# Mutating a nanobody against a hypervirulence associated TUDOR domain protein

The target is the hypervirulence associated protein TUDOR domain-containing protein from Pseudomonadota.

Target sequence, possibly a single domain: MPLQSFKIGDIVSWNSEAGHVSGRIRAIHFTPFLVNGYQHHATLTEPQYEIESLKTAHIAFHKGSALTIGE

Starting nanobody, numbered sequentially along the chain: EVQLVESGGGVVQPGGSLRLSCAASGFTVSTAILYWYRQAAGIERELIARIFSGYPPAYVDSVKGRFTISRDNSENTMYLQMNSLRAEDTGLYYCAKQVNKEYEYAQEIWGQGTLVTVSS

Predicted complex (target, then binder):
């Protein structure tokens, strides 16, 4: 059972080394996927969210447990 | 080993143009998340452009409409076309590759930088 579930377009936030950051979900990965030569281990029960930062152009990848709805 | 080598910097007058190149080795630019940064003296390094498949190119407002990020997959090289240059564009320009890790913003690998000087 996923404890957190988000949808494409949701604004979410998380804590990073650069501080508290927020972004918009652009894709949801339910199977392993490769980005920048790194394999991310998404599963059906623990998907990973692809997030575009609201303030910068950075792209982040997080499972739902790392994310909070809203800025 | 991942390496990024910037080139194409120089001295230009305001209103001029330059094209910067970022030659990549150790990875394929077509599948990477790549950025251009710049750093003026006494200021933090500023992200100015991003290229990544599946997304439109992204730019900071101060360069939007003047700069164009692109890549040539056959040459494994990223470019930054800079038009209508201004004095405030002076700085050291870096290309960067995002390095993804589990559940993080990626750390980035930068090149050595190429200097752009816009002066009258």
């Amino acid at each position: 059972m996923p404890l957190q579930s988000f949808k494409i377009g949701d604004i979410v936030s998380w804590n990073s080394e650069a501080g508290h950051v927020s972004g918009r979900i652009r894709a949801i990965h339910f199977t392993p996927f490769l980005v920048n030569g790194y394999q991310h281990h998404a599963t059906l029960t623990e998907p990973q969210y692809e997030i575009e930062s609201l303030k910068t152009a950075h792209i982040a990848f997080h499972k739902g447990s790392a994310l909070t709805i809203g800025e | 080993e991942v390496q990024l080598v910037e080139s194409g910097g120089g001295v230009v007058q305001p209103g001029g143009s330059l094209r910067l190149s970022c030659a990549a080795s150790g990875f394929t630019v077509s599948t990477a998340i790549l950025y251009w940064y710049r750093q003026a003296a006494g200021i933090e390094r500023e992200l100015i452009a991003r290229i990544f498949s599946g997304y439109p190119p992204a730019y900071v407002d101060s360069v939007k409409g003047r700069f164009t990020i692109s890549r040539d997959n056959s040459e494994n090289t990223m470019y930054l076309q800079m038009n209508s240059l201004r004095a405030e564009d002076t700085g050291l320009y870096y290309c960067a590759k995002q390095v993804n890790k589990e559940y993080e913003y990626a750390q980035e690998i930068w090149g050595q930088g190429t200097l752009v000087t816009v002066s009258s």

The structures and binding effects described here may be plausible, but all are predicted rather than measured.

## CDR3 and the aromatics of CDR1 and CDR2

The first candidate is Val29Ile/Asn100Val/Glu104Tyr. In the binder's CDR3, Asn100 hydrogen-bonds to target Asn36 and His40 and rests against Tyr38 and Phe61. Binder Glu104 grazes target Phe61 and His62, while Val29 in CDR1 has no stable contact. The candidate comes out behind the starting design, our baseline, in the prediction. It cannot be placed reliably on the target, so the loss of the Asn100 amide is only a possible cause.

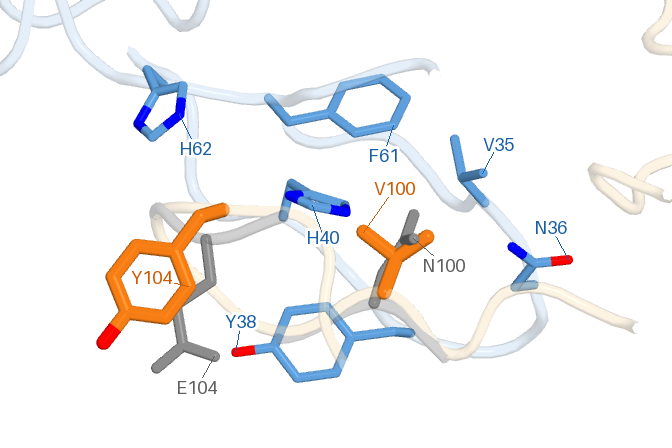
Asn100Val and Glu104Tyr near target Asn36, His40 and Phe61, with old side chains gray, new ones orange and target residues blue. Each close-up shows one of several predicted models, with close polar atoms joined by dashes; the text goes by what most predictions agree on, which may be fewer bonds.

Tyr35Lys/Phe52Val/Glu102Asp alters every CDR. Binder Tyr35 lies against target His58 and hydrogen-bonds to the Ile59 backbone, Phe52 touches target Val35, and the Glu102 backbone bonds to target Tyr38. These mutations are expected to reduce affinity. No dependable pose emerges, although removing aromatic rings plausibly costs packing.

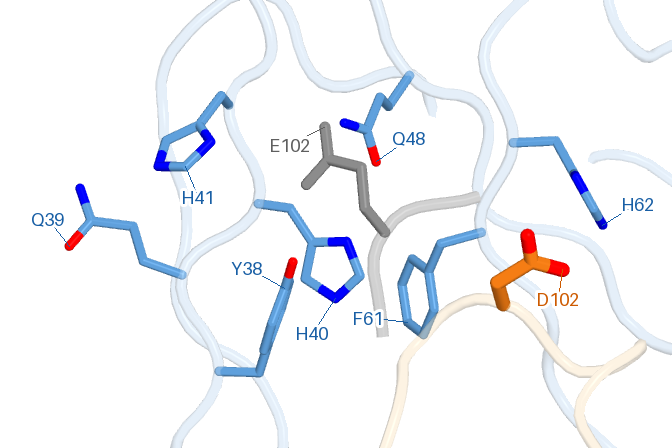
Glu102Asp, laid onto the earlier pose, near target Tyr38, Gln39 and His40.

Tyr55Ser shrinks a CDR2 residue that covers target Arg26, Glu50, Glu52 and Ile59 and hydrogen-bonds to Glu50. It comes out ahead in the prediction and becomes the baseline. Serine keeps that bond, and the nanobody shifts: its Thr31 reaches target Leu34 and Gly37, while its Ile33 and Tyr35 give up hydrogen bonds. A smaller hydroxyl-bearing residue may let the whole binder settle more comfortably.

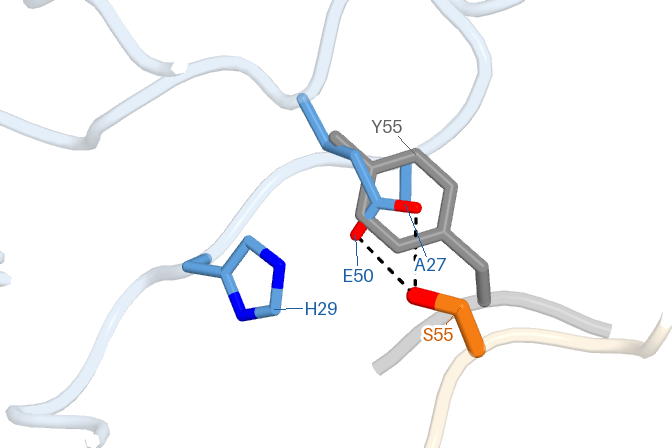
Tyr55Ser near target Ala27, His29 and Glu50, with the old binder laid onto the new pose.

## CDR3 along the target's strands

Lys101Arg/Glu104Tyr/Glu108Asp comes next. In the shifted pose, binder Lys101 lies against target Val35, Tyr38 and His40, Glu104 touches target Ala18 and Val21, and Glu108 hydrogen-bonds to target His58. The combination is expected to enhance affinity, and all three mutations join the baseline.

Arg101 keeps lysine's packing and adds a hydrogen bond to target His40 and a backbone pairing with Phe61. Tyr104 spreads across target Trp14, Glu52, Ser53 and His58 through Ala60, and bonds to the Ser22 backbone. Asp108 hardly reaches its old partner. Arginine and tyrosine look like the useful changes, but neither is tested alone, and Tyr104 also appeared in the unsuccessful first candidate, so context may matter.

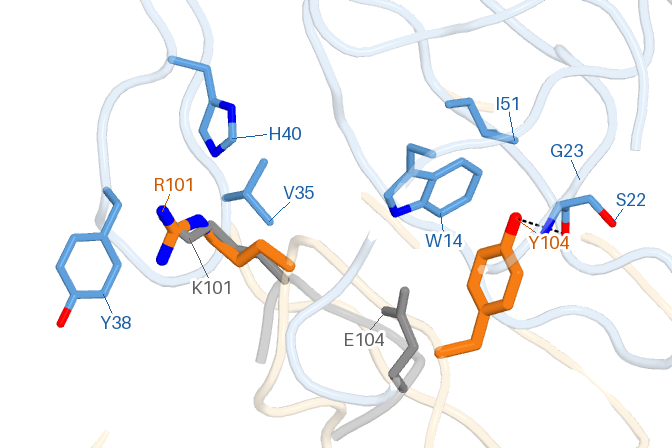
Glu104Tyr and Lys101Arg with target Trp14, Ser22, Tyr38 and His40.

## The surface around target Val35 and Phe61

Thr31Gly/Phe52Val/Arg101Val shortens three binder side chains, including the new arginine. Thr31 contacts target Leu34, Asn36 and Gly37, and Phe52 now sits against target Val35, Glu50, Ile59 and Phe61. The prediction puts this candidate far behind. Gly31 keeps only a backbone bond to target Asn36, Val52 reaches only target Glu50, and Val101 makes glancing contacts. Lost packing is the likely cause, though the blame cannot be divided.

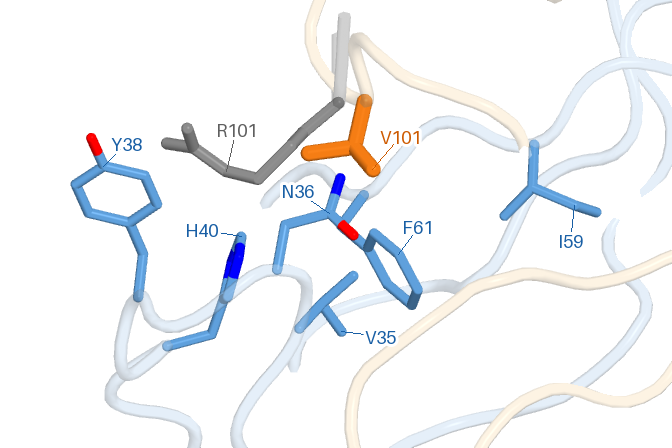
Arg101Val with target Val35, Tyr38, His40 and Phe61.

Phe52His changes only the ring facing that largely nonpolar patch. It is expected to reduce affinity sharply. Histidine hydrogen-bonds to target Glu50 and still touches Phe61, but lets go of Val35 and Ile59. The binder's framework residues Tyr37 and Leu47 also lose contacts with target His58. A new hydrogen bond apparently cannot repay the loss of hydrophobic burial.

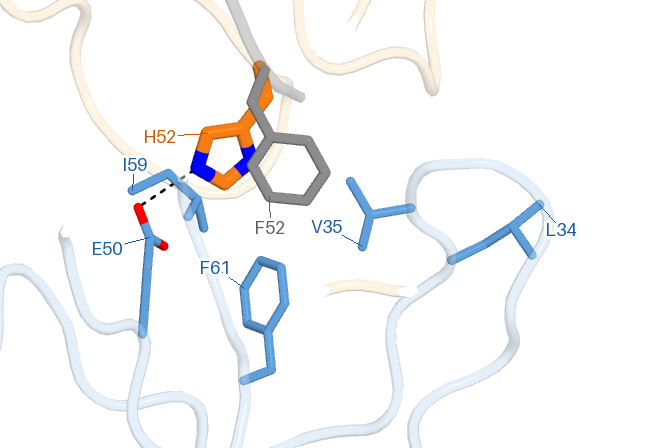
Phe52His with target Val35, Glu50, Ile59 and Phe61.

## CDR3 and the region around target His58

In Tyr103Leu/Tyr105Gln/Gln107Glu, both outgoing tyrosines touch target Ala18, and Tyr103 also meets target Ser16. Binder Gln107 has no lasting partner. This candidate comes out ahead in the prediction and is the new baseline. Gln105 rests against target His58, Leu103 only brushes the surface, and Glu107 stays free. The His58 contact may help, but these modest changes do not clearly explain the gain.

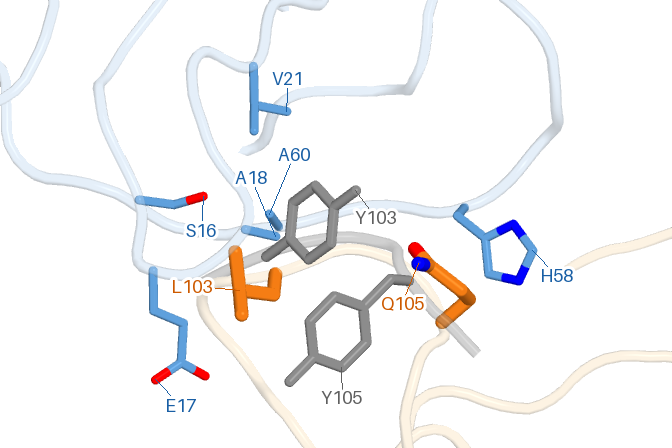
Tyr103Leu and Tyr105Gln with target Ser16, Ala18 and His58.

Ser55Tyr/Arg101Gly/Tyr104Glu replaces the serine bonded to target Glu50, the arginine along target Tyr38 and His40, and the tyrosine against target Trp14, Val21 and His58. A large reduction in affinity is expected. Tyr55 turns to target His29, Gly101 makes little contact, and Glu104 retains only target Val21. Stripping both large CDR3 side chains probably removes much of the loop's hold.

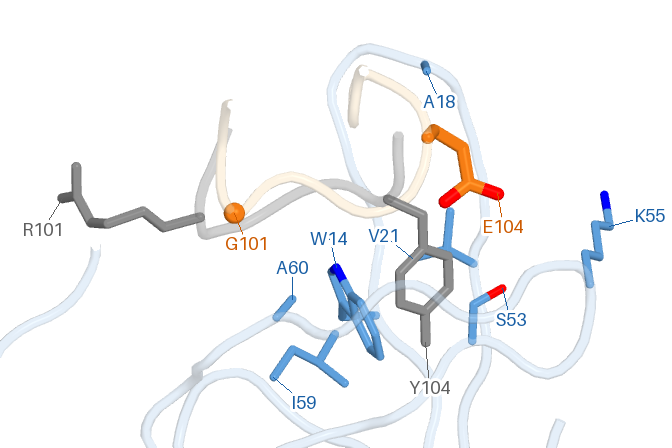
Tyr104Glu and Arg101Gly with target Trp14, Val21, Ser53 and Ile59.

Phe52Tyr/Arg101Tyr/Leu103Gln changes the binder's lightly engaged Leu103 and two residues that meet target Val35 and Phe61. It falls far behind in the prediction. Tyr52 loses target Ile59, while Tyr101 bonds to target Asn36 but gives up Tyr38, His40 and the Phe61 backbone. Bulk alone seems insufficient, perhaps because a rigid ring cannot follow arginine's path.

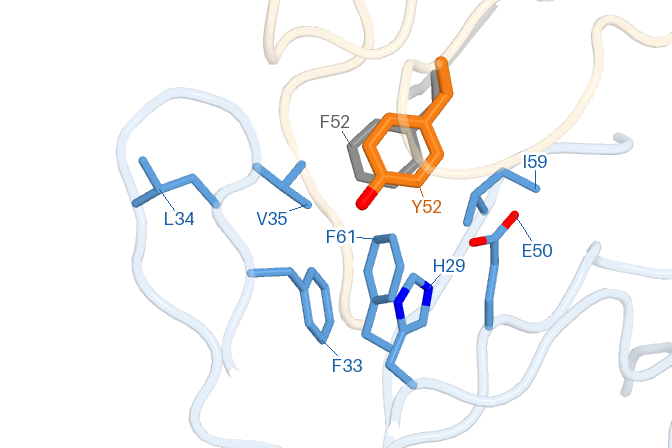
Phe52Tyr with target Val35, Glu50, Ile59 and Phe61.

Tyr35Val/Phe52Val/Leu103Pro again varies Leu103, along with two rings that contact target Ile59. In this baseline, binder Tyr35 once more bonds to that residue's backbone and leans on target His58. Affinity is expected to drop steeply. The pose shifts, Val35 of the binder loses steady contact, and Val52 keeps only target Glu50. Pro103 gains packing against target Trp14, Ser53 and Ala60, apparently too little to offset the missing rings.

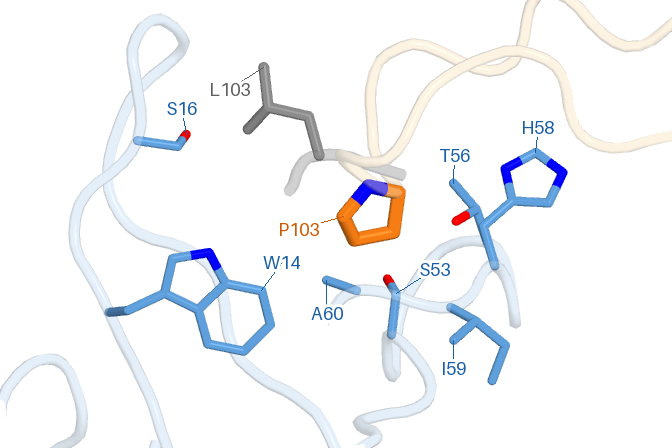
Leu103Pro with target Trp14, Ser53 and Ala60.

## CDR2 at target Glu52

Arg50Leu replaces a binder residue that forms a salt bridge with target Glu52, hydrogen-bonds to the Ala57 backbone and lies against Ala57 and Ile59. This single mutation comes out far behind in the prediction. Leucine retains only the Ile59 contact, and binder Arg101 loses its backbone pairing with target Phe61. The site appears to need arginine's charged, hydrogen-bonding tip as well as its aliphatic stem.

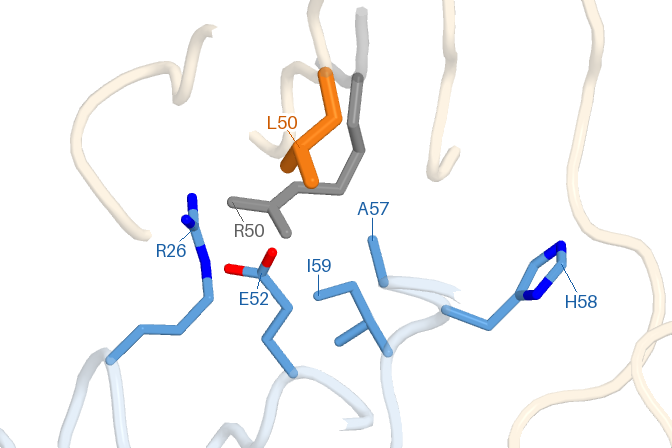
Arg50Leu with target Glu52, Ala57 and Ile59.

## The middle and base of CDR3

Leu103Tyr/Tyr104Glu/Gln105Tyr restores a stretch of the starting sequence. Binder Leu103 skims the target, Tyr104 covers the patch around target Trp14, and Gln105 touches target His58. The reversion is expected to reduce affinity. Tyr103 remains marginal, Glu104 reaches only target Val21, and Tyr105 returns to target Ala18. Flanking tyrosines seem unable to stand in for one at 104.

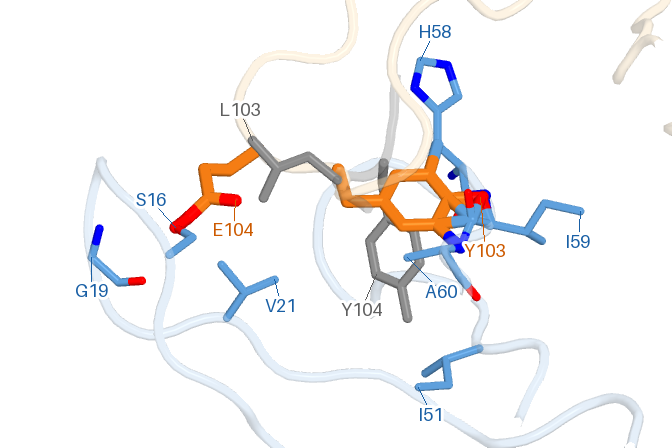
Tyr104Glu and Leu103Tyr near target Val21, His58 and Ile59, with the old binder laid onto the new pose.

Ser55Tyr/Asn100Ser/Tyr104Glu changes that same tyrosine, the serine at target Glu50, and Asn100, which by now only grazes target Glu17. It comes out behind in the prediction. Tyr55 meets target Ala27 and His29, Ser100 has no stable partner, and Glu104 touches target Ala18 and Val21. The setback is smaller than for Ser55Tyr/Arg101Gly/Tyr104Glu, which suggests that keeping Arg101 matters more than keeping Asn100.

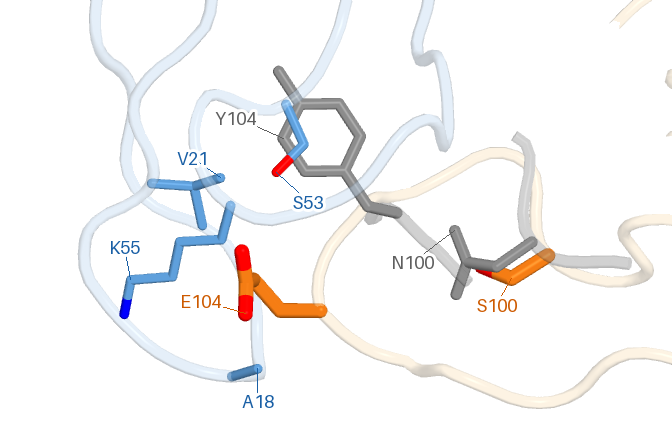
Tyr104Glu and Asn100Ser near target Ala18, Val21 and Ser53, with the old binder laid onto the new pose.

Gln98Asn removes one methylene from a binder residue that bonds to target Asn36 through its own backbone and to the target Ile59 backbone through its side chain. It is expected to reduce affinity greatly. No trustworthy pose is available, but the shorter amide may fail to reach its partner. Hydrogen bonds depend closely on distance, so even a conservative mutation can be costly.

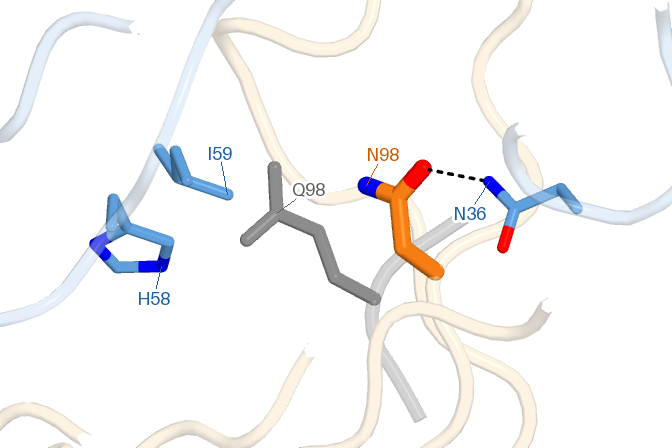
Gln98Asn with target Asn36, His58 and Ile59.

## Across the three CDRs

Phe52Arg/Gly54Asn/Tyr104Val replaces the binder's rings at target Val35 and Trp14, plus a glycine with no steady contact. The prediction leaves it far behind. Arg52 forms a salt bridge with target Glu50 but, like histidine, loses Val35 and Ile59. Asn54 finds no partner, and Val104 covers only part of tyrosine's patch, despite backbone bonds to target Thr56 and His58. Polar gains again seem a poor trade for packing.

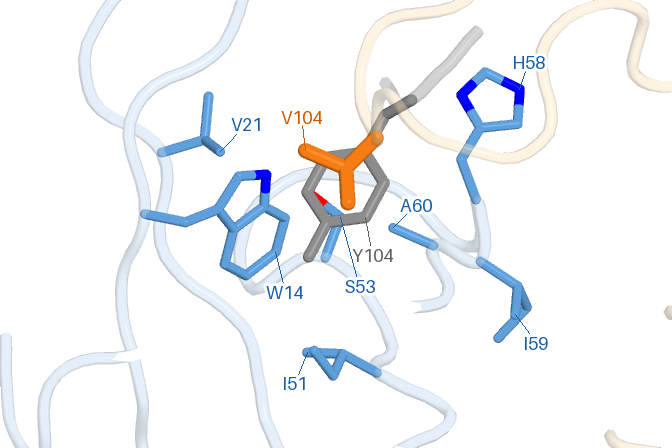
Tyr104Val with target Trp14, Val21, Ser53 and His58.

Thr31Tyr/Tyr35Asn/Arg101Ser alters the binder's contacts at target Leu34, His58 and His40, respectively. Strongly reduced affinity is expected. Tyr31 keeps target Leu34 and Asn36 but loses the Gly37 bond, Asn35 makes no lasting contact, and Ser101 touches only target Phe61. The small polar residues at 35 and 101 probably lack the necessary reach.

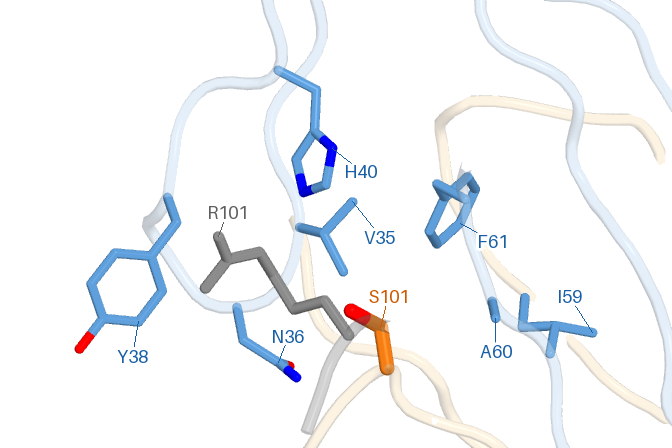
Arg101Ser with target Val35, Tyr38, His40 and Phe61.

Ser55Tyr/Arg101Gly/Leu103Gly revisits the serine at target Glu50, the arginine at target His40 and the loosely placed leucine. It too comes out far behind in the prediction. Tyr55 bonds to target Glu50, and Gly103 makes only faint contacts. Gly101 preserves the backbone pairing with target Phe61, which hints that arginine's side chain matters in its own right. The glycines may also make CDR3 too flexible.

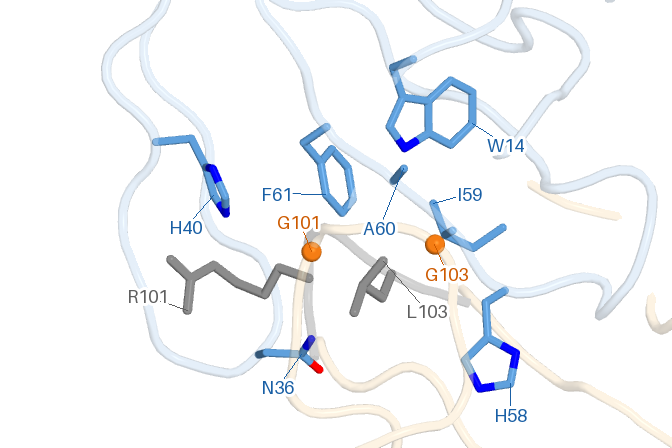
Arg101Gly and Leu103Gly with target Trp14, His40 and Phe61.

Phe52Glu/Ser55Tyr/Glu102Arg changes two binder residues beside target Glu50, along with Glu102, which lies against target His62 and bonds to it through the backbone. The set is expected to reduce affinity severely. In a shifted pose, Glu52 of the binder pairs with target Arg26 but sits near the negative Glu50. Tyr55 contacts those same target residues, and Arg102 disengages. Charge repulsion and lost hydrophobic packing are both plausible causes.

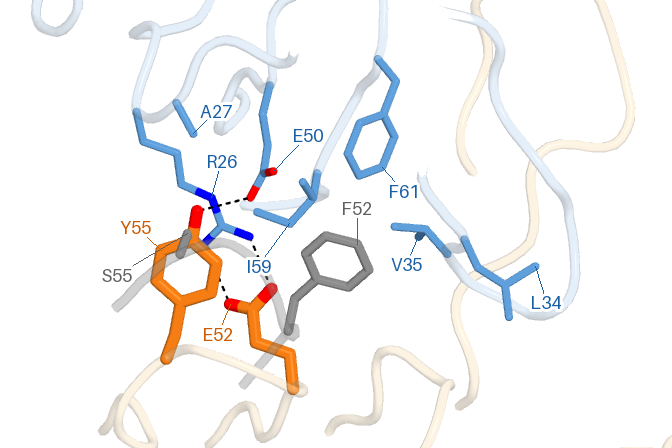
Phe52Glu and Ser55Tyr with target Arg26, Val35 and Glu50.

Thr31Glu/Tyr35Asp/Tyr104Asp puts acids where the binder meets target Leu34, His58 and Trp14. It lands far behind in the prediction. Glu31 preserves threonine's contacts, but Asp35 has no steady partner and Asp104 holds only target Ser53 and Thr56. Binder Arg50 also loses its salt bridge. Short, charged side chains are costly to bury and probably cannot replace these rings.

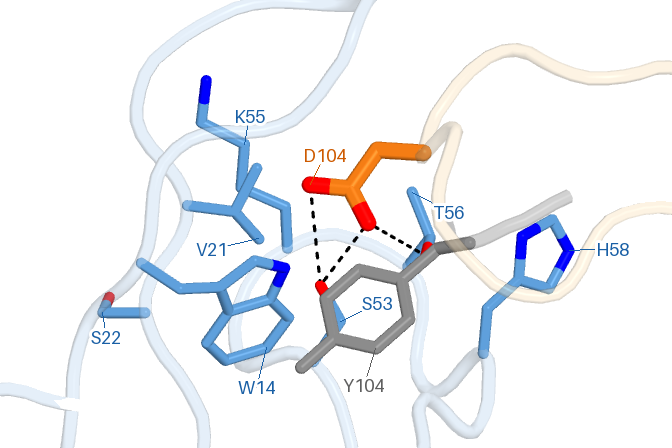
Tyr104Asp with target Trp14, Ser53 and Thr56.

## The whole interface

The best design carries Tyr55Ser/Lys101Arg/Tyr103Leu/Glu104Tyr/Tyr105Gln/Gln107Glu/Glu108Asp. It comes out far ahead of the starting nanobody in the prediction, and its interface is modelled with moderate confidence.

Final sequence: EVQLVESGGGVVQPGGSLRLSCAASGFTVSTAILYWYRQAAGIERELIARIFSGSPPAYVDSVKGRFTISRDNSENTMYLQMNSLRAEDTGLYYCAKQVNRELYQAEDIWGQGTLVTVSS

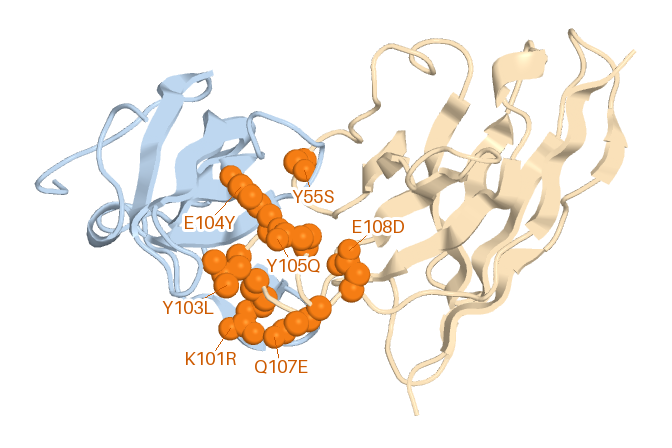
The final complex, with the target pale blue, the binder pale orange and side chains that differ from the start as orange spheres.

The predictions favor a binder that surrounds target His58 through Phe61 and extends to the neighboring Val35 and Trp14. In CDR2, single mutations support Arg50 for the salt bridge to target Glu52, Phe52 for nonpolar packing, and a small serine over tyrosine at 55. In CDR3, a single mutation likewise supports the full length of Gln98.

Combined mutations give less direct support to a long, hydrogen-bonding Arg101 at target Tyr38 and His40, an aromatic Tyr104 at target Trp14, and Tyr35 at target His58. Binder Thr31, Ile33, Tyr37, Leu47, Val99, Glu102 and Gln105 complete the modelled interface. The bond from Tyr37 to target His58 vanishes in many losing candidates, so it is worth watching even when mutations lie elsewhere.

The predictions argue against shortening the main contact residues, putting acids in place of their aromatic rings, or trading the hydrophobic packing of binder Phe52 for a hydrogen bond or salt bridge.